Designing a minibinder against RimP

How can a small protein satisfy exposed backbone, greasy side chains and charges of both signs on one surface? That is the problem posed by this site on ribosome maturation factor RimP from a Flavobacteriaceae bacterium, where a strand edge runs beside a helix. Every structure here, and every gain, loss or tie, is estimated by computation rather than measured.

The target sequence is: MLRNIIEIELANCLKNREDLFLIDLDIALDNSIKIIIDGDRGVSVDDCMYVSRSIKHSIDRDEYDFSLEVSSSGALTPLSSIRQYMKNIGRILFVRTTNDINYEAKLIDADSNQISLFWKQREKKPIGKGKITVEKKIDLLYKDIIEAKVKIKH

The starting 88-residue binder is: DLEALRAAYRADPERFVEEFIDGDDVPVSLRLGDDPVLVAHRDPDGTVVVHRVQGDDPSVRQFPSRDTASALERARRVLLEELERRLQ

The predicted pose of the binder on its target:
Amino acid sequence: MLRNIIEIELANCLKNREDLFLIDLDIALDNSIKIIIDGDRGVSVDDCMYVSRSIKHSIDRDEYDFSLEVSSSGALTPLSSIRQYMKNIGRILFVRTTNDINYEAKLIDADSNQISLFWKQREKKPIGKGKITVEKKIDLLYKDIIEAKVKIKH
Amino acid sequence: DLEALRAAYRADPERFVEEFIDGDDVPVSLRLGDDPVLVAHRDPDGTVVVHRVQGDDPSVRQFPSRDTASALERARRVLLEELERRLQ
């Protein structure tokens, strides 16, 4: 009952803000409600307040004793949505795969099924002295990704 | 530094908290240095709200309790939990 009310209002308020999207909705047995959102252009406190007030308004507080938290997905949190990958095209990712291979590579594309990673590495020339730069690319299906994080630069 | 702060908190939590949590009724804030980290305040409809002022991860927590004293106590607990988290 409470979950259905919240899901309906989340859909309504996010319809008015198409740049925002739901990452996770958790409702504990004590009616502690936790909503995590992300955005194509990031999330502000005002965005969290907008969603929070929309949800609060939809719940009759005479019927339900609840608490409500709306927060952004953190910069250090692993990516979990295709839109999170899409907004990070051009960034370096740390990716671990189901066959336990680790990549540190530029995210150059993301679609509904997969991502594309690109990096350069120095390899010995086949003939002669010295090294050459070789370009590497791999396409990874989302099901083959255990964890992906954006590399944070200071 | 951090272990000294943890030891000070364990020795006298109430005195330690008074240094970092400013206020007994809304508005009330958790401060680390000159700037607040979390602020608890009241919405126009009377709801007690806690929001993050510092950091990259915006968040808002609301306590729409009809019992104002209970809502204030829950908000102060959020500030205390954040202080304790930073001391770990």

The binder's fourth strand pairs with the target's backbone at Leu68, Val70 and Ser72. Throughout, three-letter names denote target residues, while binder residues are spelled out. Each mutant is compared with the parent, the best design so far.

1. Serine 70, in the binder's third helix, has no steady target contact. What follows from changing serine 70 to arginine? Result: The predicted effect is positive, and this mutant becomes the parent. Arginine forms a salt bridge with Asp65, probably because it has both the reach and the charge that serine lacks.

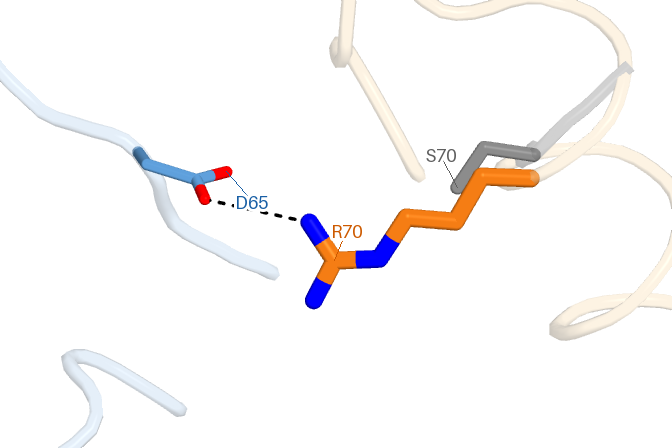
Serine 70 to arginine is shown near target Asp65, with the old side chain gray, the new one orange and target residues blue. Only one of the repeated predictions is pictured each time, with dashes for its possible hydrogen bonds; the discussion ignores those that don't recur across predictions.

2. In the third strand, histidine 51 rests against the target helix at Val45 and Met49. How does histidine 51 to glutamine fare? Result: It outperforms the parent in silico and is kept. Glutamine only grazes those residues, so the contacts do not explain the gain.

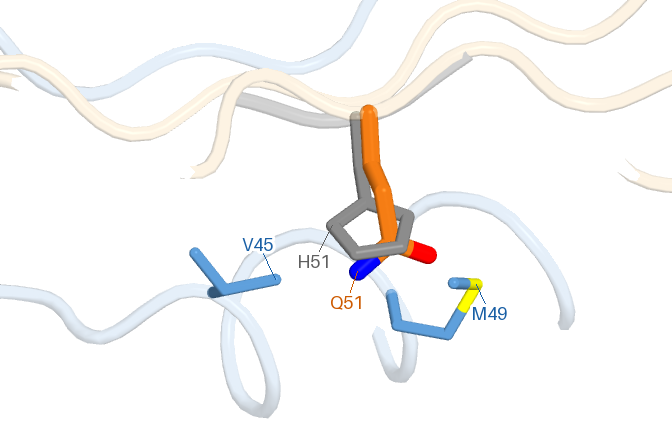
Histidine 51 to glutamine is shown with target Val45 and Met49.

3. Proline 58 touches Ser44, Val45 and Ser72, serine 59 touches Ser71, and arginines 61 and 70 pair with Glu69 and Asp65. What if we combine proline 58 to valine, serine 59 to threonine, arginine 61 to glutamate and arginine 70 to serine? Result: Predicted binding is reduced, and the parent stays. Valine reaches Cys48 and threonine reaches Glu69, but both salt bridges vanish and glutamate sits near the like-charged Glu69. Electrostatics is a plausible cause, though no replacement is isolated.

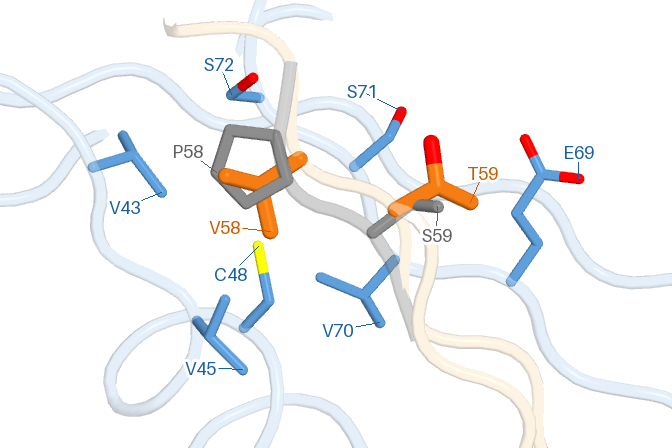
Proline 58 to valine and serine 59 to threonine are shown with target Val45, Cys48, Glu69, Ser71 and Ser72.

4. Aspartate 57, at the start of the fourth strand, brushes Ser72, Gly74 and Ala75. What does aspartate 57 to leucine do? Result: Predicted binding is unchanged, so leucine is not adopted. It lies against Gly74, which perhaps offers too little greasy surface to reward it.

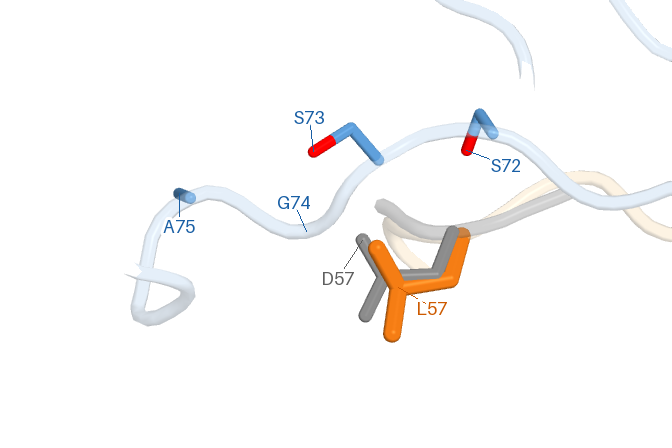
Aspartate 57 to leucine is shown beside target Ser72 through Ala75.

5. Valine 49 contacts Met49, proline 58 sits by Ser44, Val45 and Ser72, arginine 66 pairs with Asp62, and arginine 70 with Asp65. What comes of valine 49 to leucine, proline 58 to serine, arginine 66 to glutamate and arginine 70 to histidine? Result: The predicted effect is strongly negative, and the mutant is dropped. No reliable bound arrangement emerges, so new contacts cannot be read. Losing two positive charges beside an acidic loop may contribute.

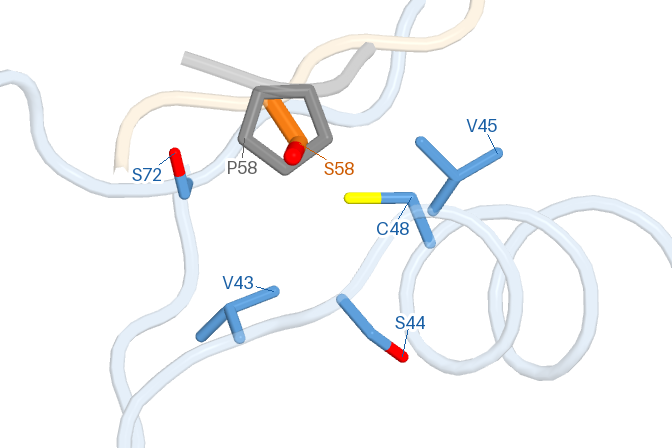
Proline 58 to serine is shown at the site of target Ser44, Val45, Cys48 and Ser72.

6. Along the pairing strand, proline 58 meets Ser44, Val45 and Ser72, arginine 61 bridges to Glu69, glutamine 62 hydrogen-bonds to Ser52, and proline 64 touches Lys56, Arg61 and Phe66. How does the binder respond to proline 58 to valine, arginine 61 to phenylalanine, glutamine 62 to phenylalanine and proline 64 to valine? Result: Predicted binding is improved, and all four carry forward. Valine 58 reaches Cys48, phenylalanine 61 lies against Glu69, phenylalanine 62 spreads over the helix, and valine 64 gains a backbone hydrogen bond with Phe66. Valine has the backbone NH that proline lacks, so better strand pairing is a likely contributor, though credit belongs to the set.

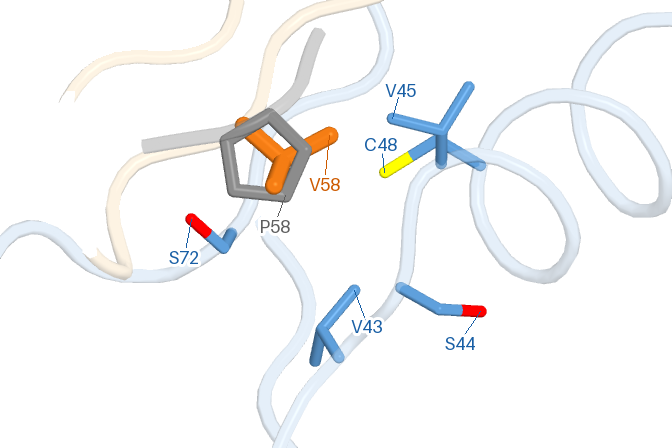
Proline 58 to valine is shown with target Ser44, Val45, Cys48 and Ser72.

7. Aspartate 57 now bonds to the Ala75 backbone, valine 58 pairs with Ser72, phenylalanine 62 covers Met49, Ser52, Arg53 and Lys56, and alanine 75 makes no lasting contact. What happens with aspartate 57 to histidine, valine 58 to proline, phenylalanine 62 to alanine and alanine 75 to leucine? Result: The mutant underperforms badly in silico and is discarded. Histidine and leucine find no steady partner, and proline loses the Ser72 pairing. Alanine 62 pairs with Val70 instead of Leu68, suggesting that the strand has slipped out of register.

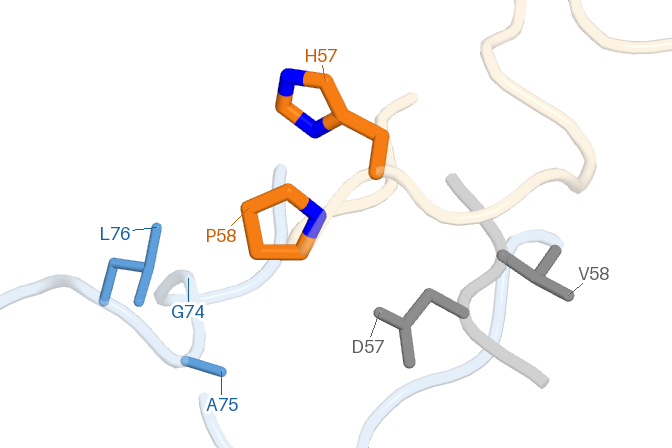
Valine 58 to proline and aspartate 57 to histidine are shown near target Gly74, Ala75 and Leu76, with the old binder laid onto the new pose.

8. Phenylalanine 63, also in the pairing strand, leans on Ser67. What is the effect of phenylalanine 63 to valine? Result: Predicted binding is sharply reduced, so phenylalanine stays. Valine scarcely reaches Phe66 or Ser67, and the bridge from arginine 70 to Asp65 disappears. The ring may support this whole end of the interface.

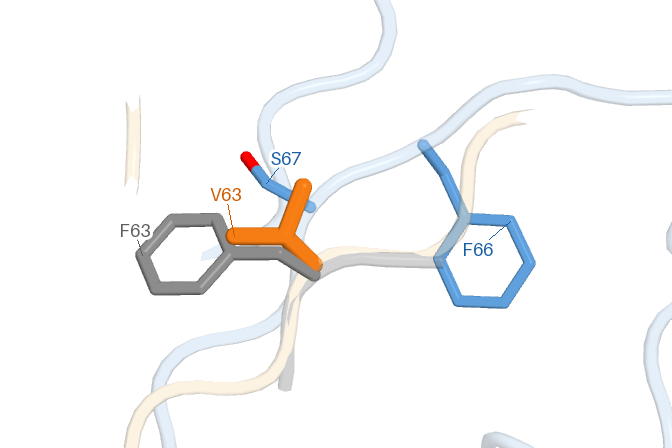
Phenylalanine 63 to valine is shown with target Phe66 and Ser67.

9. Phenylalanine 62 lies across the helix from Met49 to Lys56. What if we return phenylalanine 62 to glutamine? Result: The predicted effect is neutral, and the parent is retained. Glutamine hydrogen-bonds to Ser52 and keeps the Leu68 pairing, apparently offsetting the lost packing. The ring therefore seems unnecessary for the gain in mutant 6.

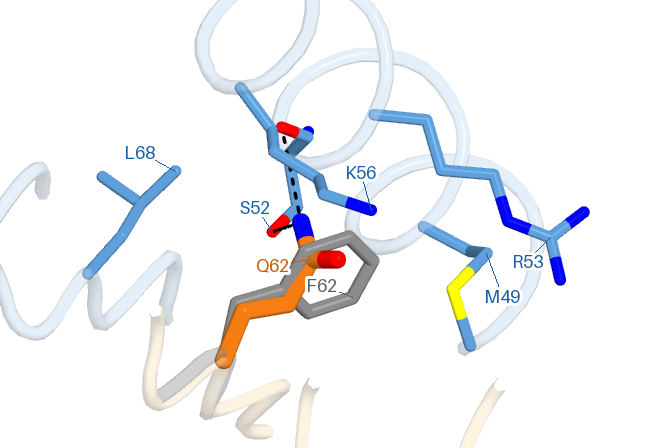
Phenylalanine 62 to glutamine is shown with target Met49, Ser52, Arg53, Lys56 and Leu68.

10. Serine 65, in the loop after the strand, hydrogen-bonds to Asp65 and, through its backbone, to Arg61. How does serine 65 to lysine compare? Result: It underperforms in silico and is set aside. Lysine keeps the backbone bond but merely rests on Asp65, without a salt bridge. A short, well-placed hydroxyl seems to suit this spot better than a flexible charge.

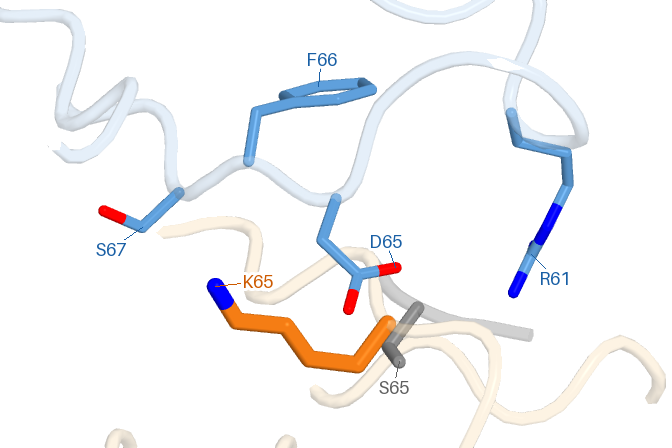
Serine 65 to lysine is shown with target Arg61, Asp65, Phe66 and Ser67.

11. From the third helix, arginine 74 hydrogen-bonds to Ser32, Ser67 and the Asp30 backbone, and touches Phe66. What follows from arginine 74 to isoleucine? Result: The predicted effect is negative, and arginine remains. Isoleucine holds no target contact, presumably because it is shorter and its side chain cannot donate hydrogen bonds.

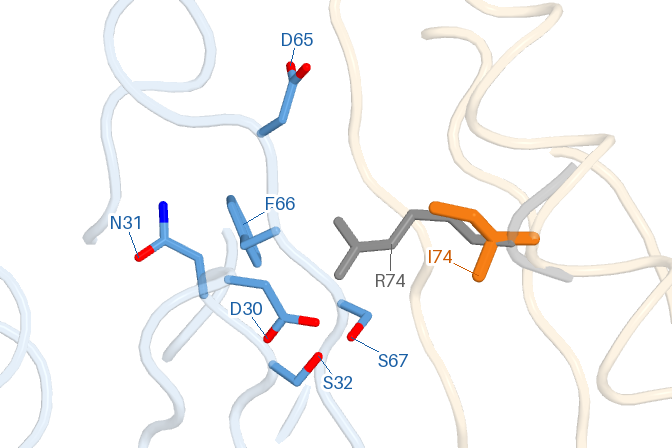
Arginine 74 to isoleucine is shown with target Asp30, Ser32, Phe66 and Ser67.

12. Valine 28 has no steady target partner, aspartate 43 in the second strand grazes Lys56, and aspartate 57 bonds to the Ala75 backbone. What about valine 28 to serine, aspartate 43 to glutamine and aspartate 57 to glutamine? Result: This mutant outperforms in silico and becomes the parent. Serine 28 makes no contact, glutamine 43 hydrogen-bonds to Lys56, and glutamine 57 bonds to the Ser72 backbone while touching Gly74. Neighbouring aspartate 56 takes over the Ala75 bond. The longer amides may reach partners more easily, but their shares are unresolved.

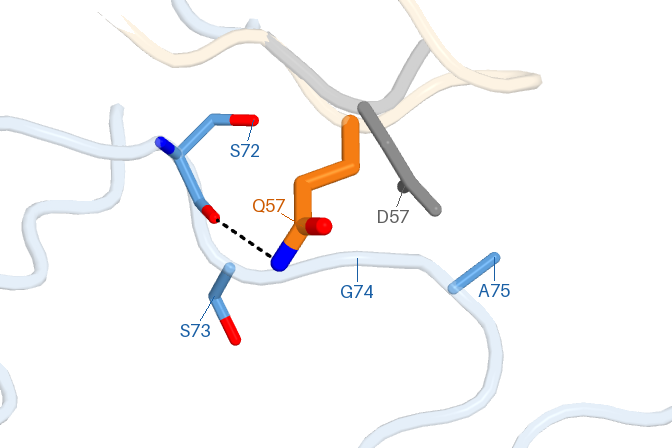
Aspartate 57 to glutamine is shown beside target Ser72 through Ala75.

13. Glutamine 43 bonds to Lys56, phenylalanine 62 covers the helix, and arginine 66 touches Asp62. Where do glutamine 43 to aspartate, phenylalanine 62 to glutamine and arginine 66 to lysine leave us? Result: Predicted binding is unchanged, and none is adopted. Aspartate and lysine make only glancing contacts, while glutamine 62 again finds Ser52. Unless effects cancel, the bond from position 43 appears dispensable.

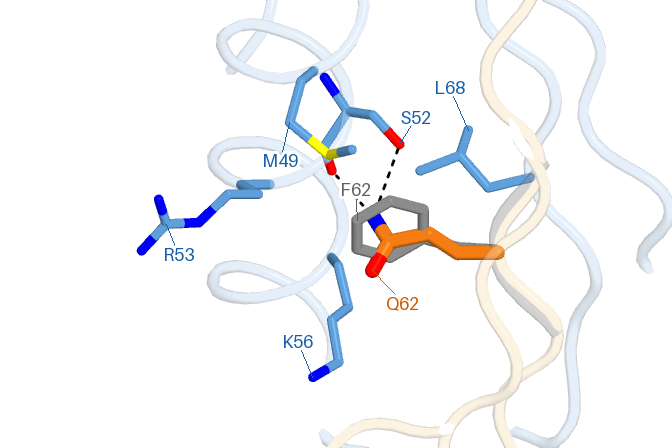
Phenylalanine 62 to glutamine is shown against target Met49, Ser52, Arg53, Lys56 and Leu68.

14. Aspartate 45, in a binder loop, forms salt bridges with Lys56 and Arg61. What does aspartate 45 to asparagine do? Result: The mutant ties with the parent in silico and is not kept. Both bridges go, leaving a backbone hydrogen bond to Arg61. Perhaps these charge pairs barely repay the cost of shedding water.

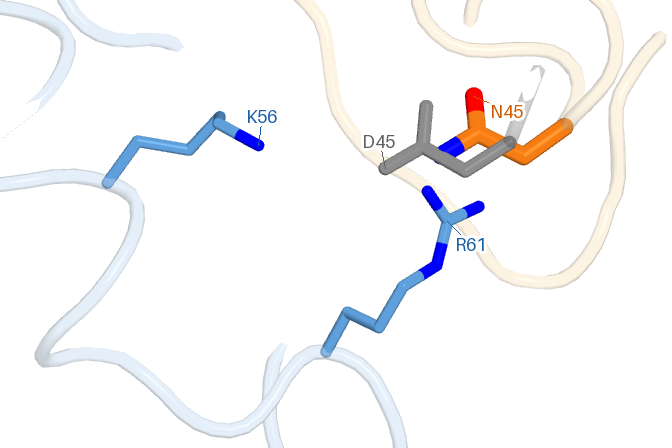
Aspartate 45 to asparagine is shown with target Lys56 and Arg61.

15. Valine 64 touches Lys56, Arg61 and Phe66, pairing with the Phe66 backbone. How does valine 64 to tyrosine fare? Result: The predicted effect is neutral, so valine stays. Tyrosine loses the Lys56 contact, bonds to the Arg61 backbone and preserves the pairing, which may matter more here than side-chain size.

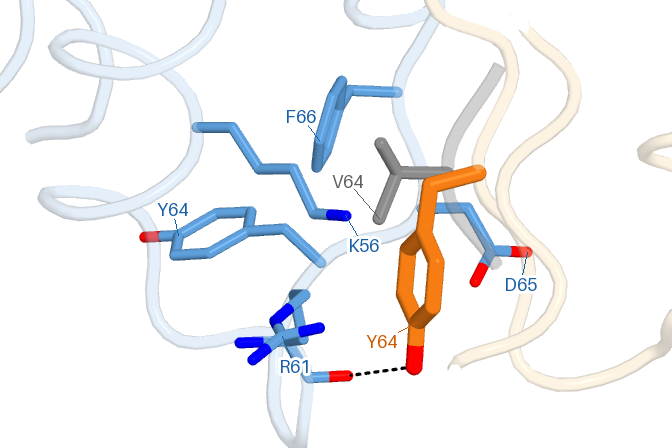
Valine 64 to tyrosine is shown with target Lys56, Arg61, Tyr64, Asp65 and Phe66.

The best design is mutant 12, which also inherits the replacements of mutants 1, 2 and 6. It far outperforms the start in silico, with a confidently modelled interface.

Its sequence is: DLEALRAAYRADPERFVEEFIDGDDVPSSLRLGDDPVLVAHRQPDGTVVVQRVQGDQVSVFFFVSRDTARALERARRVLLEELERRLQ

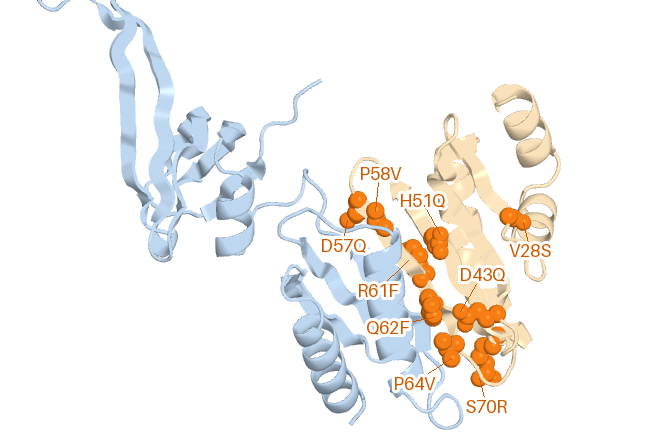
The final complex is shown with the target pale blue, the binder pale orange and side chains that differ from the start as orange spheres.

What, then, does this target want? The predictions favor a strand held in register, with binder positions 58, 60, 62 and 64 pairing with Ser72, Val70, Leu68 and Phe66. Valines at 58 and 60 meet the target helix, 62 accepts phenylalanine or glutamine, and 64 accepts valine or tyrosine. They also favor the aromatic ring at 63, glutamine at 51, a small hydroxyl at 65, and arginines at 70 and 74, reaching toward Asp65 and the Asp30 region. The negative charge at 45 appears optional.

The predictions argue against shrinking 63 to valine, lysine at 65 and isoleucine at 74. Less certainly, since these changes come in groups, they discourage proline at 58, alanine at 62, and acidic residues facing Glu69 or Asp62.